Student: Which surface of the target does the binder cover? The target is a cupin-superfamily mannose-6-phosphate isomerase from Natronorubrum, possibly one domain of it, and the binder is a nanobody.

Target: MDYSVVDPDELEPIEDRDCDLRLVSKSAGLENVAINRFRAEPGEQLPLAYHYHEQQEEAFIVQSGTLHVETPDGEYEVPAGSVFSVRPEAPQRAYNPADAETAVEVFAIGAPAVRGDAVKYEPDDE

Starting nanobody: DVQLVESGGGLVQPGGSLRLSCAASGRTLSDYGAGWFRQAPGKAREFVVAISWYEKIDDAVSLEGRFTISRDNAKNTVYLQINSLRPEDTAVYYCASDSKSRFDPLTEPEDYDYWGQGTLVTVSS

Tutor: Numbering each chain sequentially, without an antibody scheme, it covers the target's loop residues Leu48, Ala49, Glu54 and Arg115 to Gly116, and the strand from Ala118 to Lys120. The nanobody reaches them with CDR2 and CDR3. Every complex here is a model, so every outcome is a prediction rather than a measurement.

Student: With that nanobody as the baseline, what do Y54R in CDR2 and F103Y in CDR3 do?

Tutor: This mutant is predicted to be severely damaging. In the baseline, the binder's Tyr54 rests on the target's Leu48, while Phe103 lies among Leu48, Ala49, His51 and Ala118 to Lys120. The mutant has no reliable placement, so I cannot separate the added charge from the added hydroxyl.

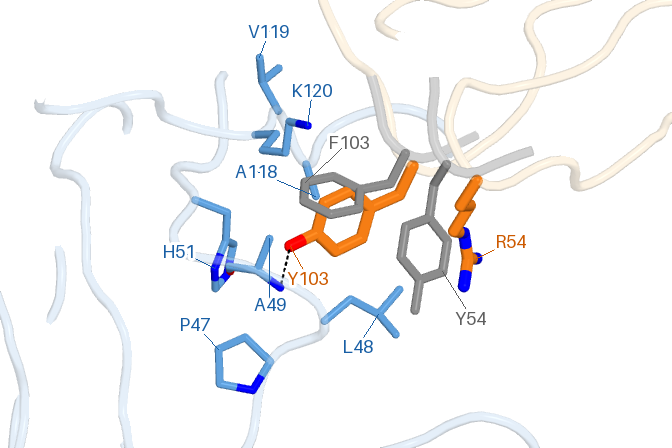
Y54R and F103Y near the target's Leu48, Ala49 and Ala118, with old side chains gray, new ones orange and target residues blue. In every panel, a dashed line is a polar contact in that particular model; the discussion ignores those that don't recur across predictions.

Student: What about S101D with R102H, both in CDR3?

Tutor: The pair ranks far lower. The binder's Ser101 shares a backbone hydrogen bond with the target's Lys120, and Arg102 bonds to the target's Glu54 and Gly116 backbone. No dependable complex emerges. Histidine is shorter and mostly neutral, so losing the Glu54 salt bridge may contribute.

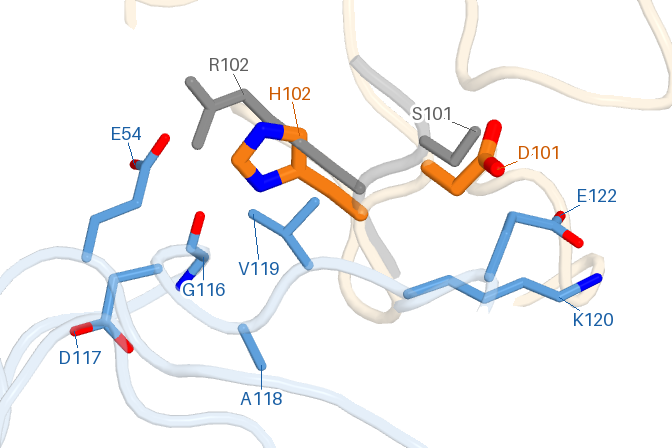
S101D and R102H with the target's Glu54, Gly116 and Lys120.

Student: And W53Y in CDR2 together with F103Y?

Tutor: They are computed to be unfavorable. The binder's Trp53 lies against the target's Ala49 and Lys120, which Phe103 also touches. Tyrosines make both positions more polar, but the mutant's placement is too uncertain to show which matters.

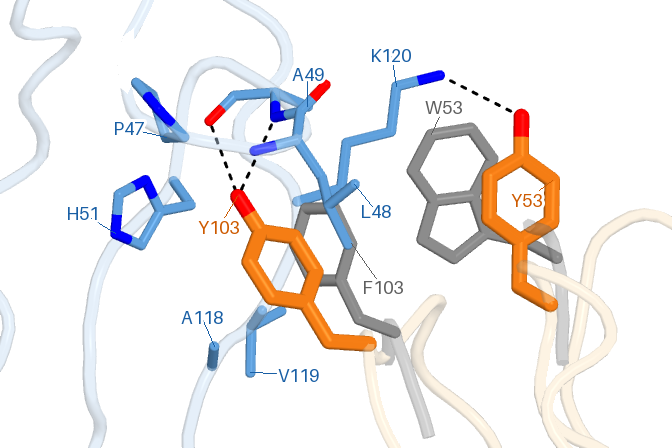
W53Y and F103Y with the target's Leu48, Ala49 and Lys120.

Student: How do D104E and L106M fare in CDR3?

Tutor: They are predicted to improve binding, and this mutant becomes the baseline. The binder's Asp104 hydrogen-bonded to the target's Gly116 backbone, whereas the longer Glu104 forms a salt bridge with Arg115. Met106 settles against Gly116, which leucine only grazed. The binder's Pro105 also gains a backbone hydrogen bond to Arg115, and its Lys56 no longer sits near that like charge. Extra reach plausibly helps, though the two mutations share the credit.

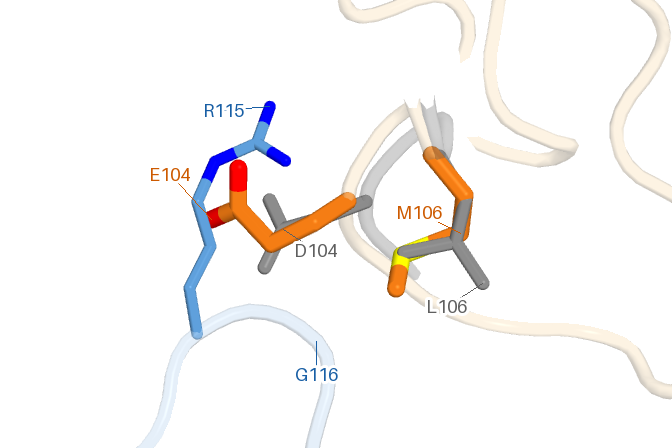
D104E and L106M with the target's Arg115 and Gly116.

Student: What happens with F103D alone?

Tutor: It is predicted to be advantageous and is carried forward. Aspartate gives up the ring's broad contact, touching the target's Gly116 and Ala118 and keeping the backbone hydrogen bond to Ala118. The binder's Trp53 now reaches Leu48, while its Tyr54 loses a hydrogen bond to the target's Asp16 backbone. Perhaps a smaller residue lets the loops settle better, but the contacts do not fully explain the gain.

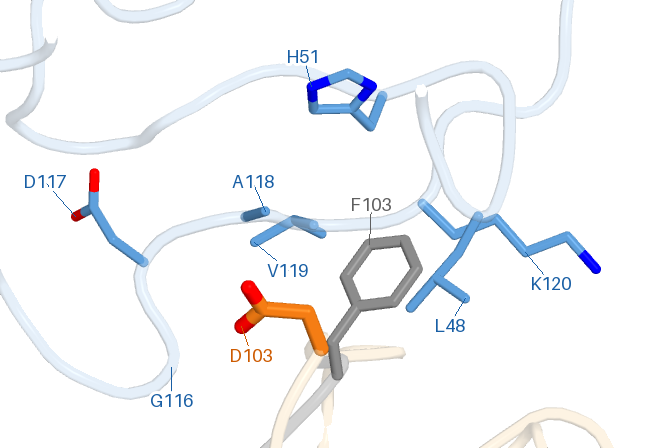
F103D with the target's Leu48, Gly116 and Ala118.

Student: From there, what do D103Y and E104R do?

Tutor: Together they are predicted to be very harmful, and the model finds no convincing arrangement. A bulky ring replaces the aspartate beside the target's Ala118, and a positive charge replaces the partner of its Arg115. Repulsion is a reasonable guess, though this pair cannot establish it.

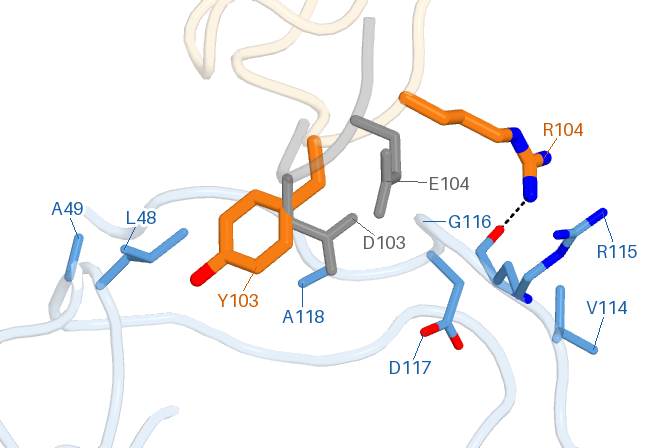
D103Y and E104R with the target's Arg115, Gly116 and Ala118.

Student: How about S101D with T107D, also in CDR3?

Tutor: That mutant is computed to be strongly unfavorable. The binder's Ser101 nestles against the target's Lys120, and Thr107 only brushes Arg115. Aspartates might seem to suit those positive neighbors, yet no trustworthy complex forms. Both mutants containing S101D fare badly, which casts suspicion on it without isolating it.

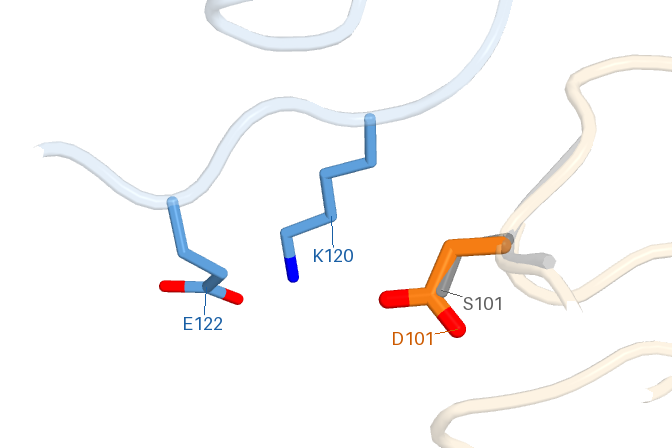
S101D with the target's Lys120 and Glu122.

Student: What of Y54H in CDR2 with D98E in CDR3?

Tutor: This pair ranks higher, so both mutations join the baseline. The binder's His54 keeps tyrosine's contact with the target's Leu48 using a smaller ring. Position 98 has no lasting target contact with either acid, and Asp103 loses its touch on Gly116. These contacts leave the improvement unexplained.

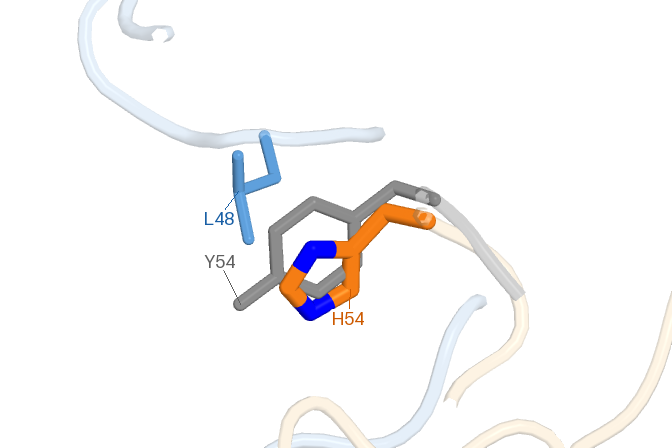
Y54H with the target's Leu48.

Student: And K100R with S101Y in CDR3?

Tutor: They are predicted to impair binding greatly. The binder's Lys100 forms a salt bridge with the target's Glu54 and lies along Val119. Arginine keeps the charge but has a broader tip, and tyrosine adds much bulk where serine meets Lys120. Either might crowd the strand, but there is no reliable complex to inspect.

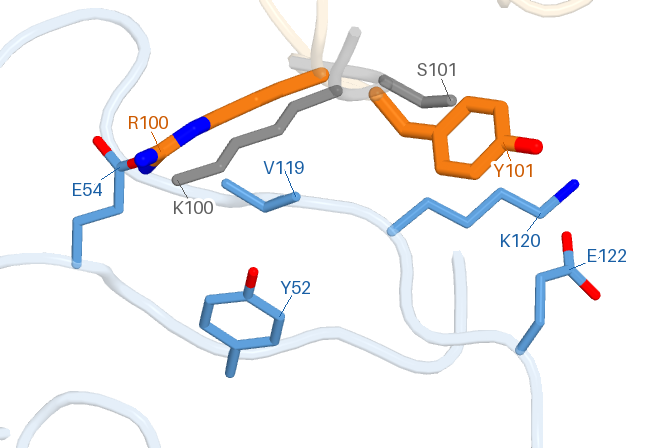
K100R and S101Y with the target's Glu54, Val119 and Lys120.

Student: What does E104L do by itself?

Tutor: It is predicted to be damaging. Leucine still touches the target's Arg115 and Gly116, but cannot form glutamate's salt bridge. That suggests the charge pairing contributes something that simple contact does not.

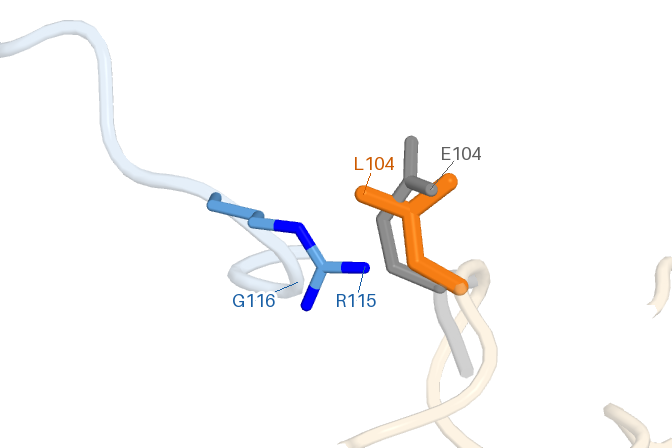
E104L with the target's Arg115 and Gly116.

Student: And E104R by itself?

Tutor: It ranks far below the baseline. Arginine touches the same target residues, but puts a positive charge beside Arg115. The order at this position fits simple electrostatics: glutamate attracts, leucine loses the attraction, and arginine repels.

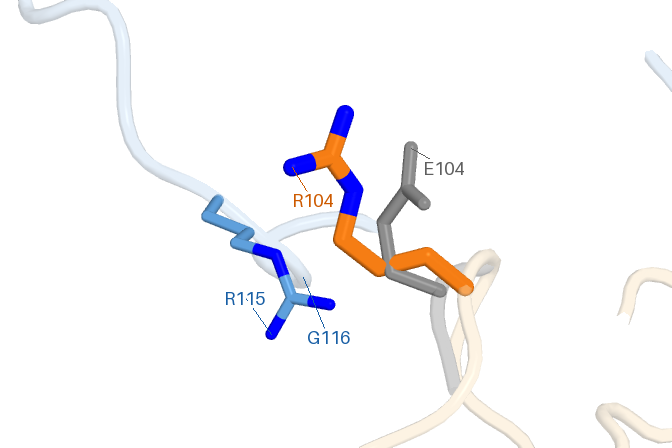
E104R with the target's Arg115 and Gly116.

Student: How does M106V fare?

Tutor: It is predicted to be harmful. Short, branched valine loses methionine's steady contact with the target's Gly116. The binder's Pro105 also loses its hydrogen bond to Arg115, and its Lys56 is again near that positive charge. I infer that methionine's long, flexible, uncharged side chain helps seat this part of CDR3.

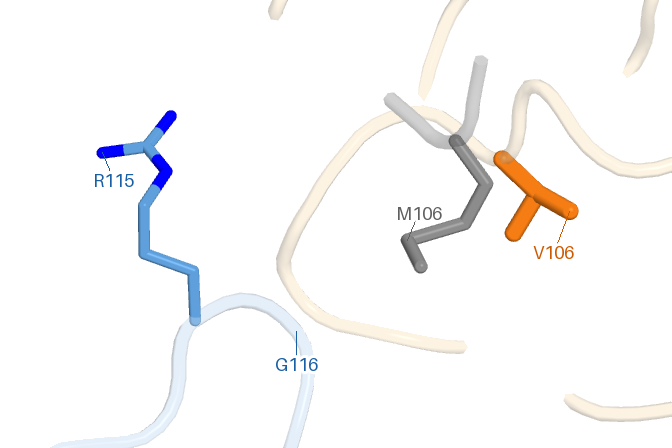
M106V with the target's Arg115 and Gly116.

Student: What about K100V with M106R?

Tutor: The combination is computed to be highly unfavorable. The binder's Val100 still touches the target's Val119, but the salt bridge to Glu54 is gone. Arg106 is long yet hardly reaches Gly116. The target's Arg115 loses its bonds with the binder's Asp58 and Pro105, and has Lys56 nearby again. Both charged anchors are disturbed, so neither mutation takes the blame alone.

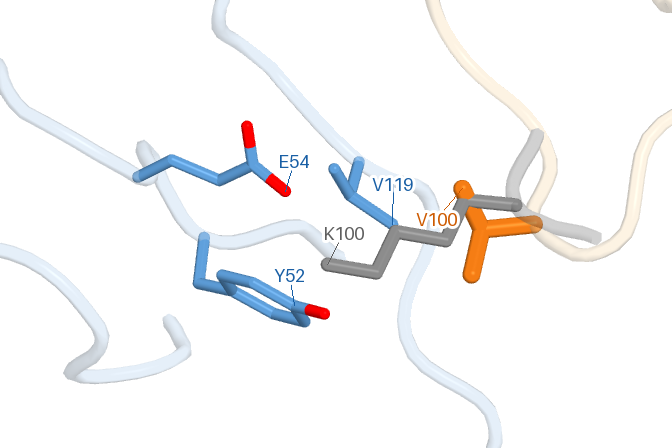
K100V with the target's Tyr52, Glu54 and Val119.

Student: What if D103F and M106L restore the original residues?

Tutor: That mutant ranks much lower. The binder's Phe103 regains its broad contact, including the target's Leu48, Ala49 and His51, but lacks the backbone hydrogen bond to Ala118. Leu106 has no steady contact, and Trp53 loses Leu48. The result agrees with the earlier gains at these positions: covering more surface need not improve a design.

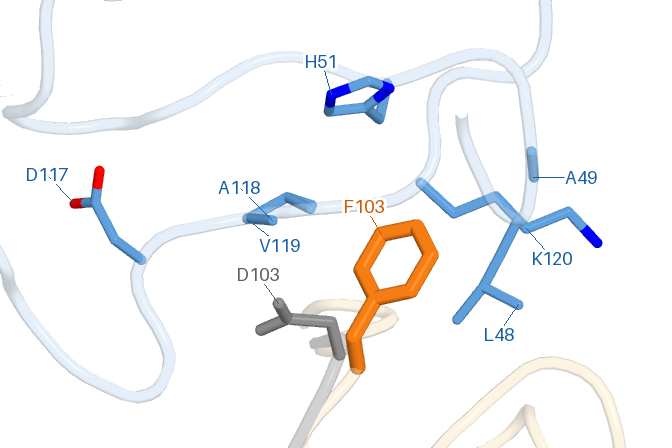
D103F with the target's Leu48, Ala49, His51 and Ala118.

Student: And D103Y with P105V?

Tutor: They are predicted to be heavily damaging. The binder's Tyr103 keeps the Ala118 backbone bond, spreads over the target's Leu48, His51 and Lys120, and hydrogen-bonds to the Ala49 backbone. Val105 retains the backbone bond to Arg115, and Glu104 gains a bond to the Gly116 backbone. The contacts do not account for the drop. Ring bulk or the loss of proline's rigidity could be responsible.

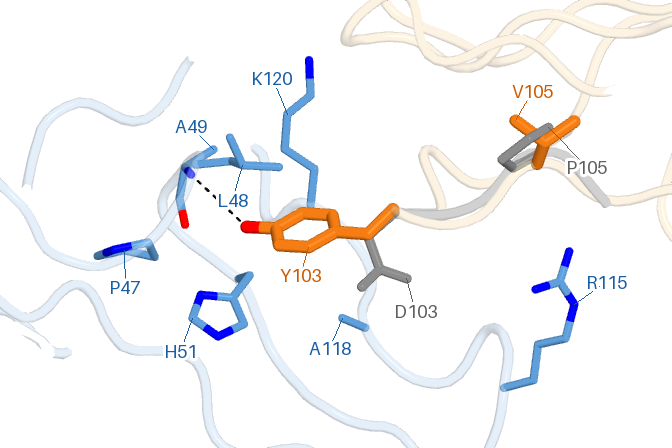
D103Y and P105V with the target's Leu48, Ala49, Arg115 and Ala118.

Student: Which design comes out best overall?

Tutor: The baseline carrying Y54H, D98E, F103D, D104E and L106M. It ranks far above the starting nanobody, and its interface is predicted with confidence.

Final nanobody: DVQLVESGGGLVQPGGSLRLSCAASGRTLSDYGAGWFRQAPGKAREFVVAISWHEKIDDAVSLEGRFTISRDNAKNTVYLQINSLRPEDTAVYYCASESKSRDEPMTEPEDYDYWGQGTLVTVSS

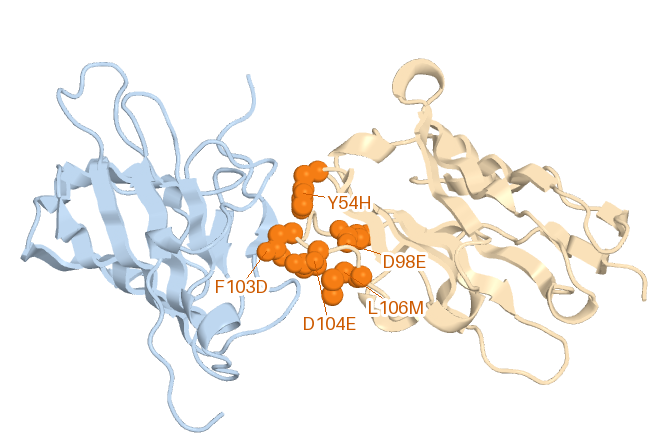
The final complex, with the target pale blue, the binder pale orange and side chains that differ from the start as orange spheres.

Student: So what does this target want from a binder?

Tutor: The predictions favor complementary charges on either side of a backbone-bonded strand. The target's Glu54 pairs with the binder's Lys100 and Arg102, while its Arg115 pairs with Glu104 and Asp58 and bonds to the Pro105 backbone. Between them, the binder's Ser101 and Asp103 make backbone hydrogen bonds to Lys120 and Ala118. Met106 covers the target's Gly116, and the rings of Trp53 and His54 cover Leu48.

Single mutations give the clearest preferences: aspartate over phenylalanine at binder position 103, glutamate over leucine or arginine at 104, and methionine over valine at 106. The predictions argue against a positive charge facing Arg115 and against large rings at 103. They also favor leaving Lys100, Ser101 and Arg102 in place, although that evidence comes only from paired mutations.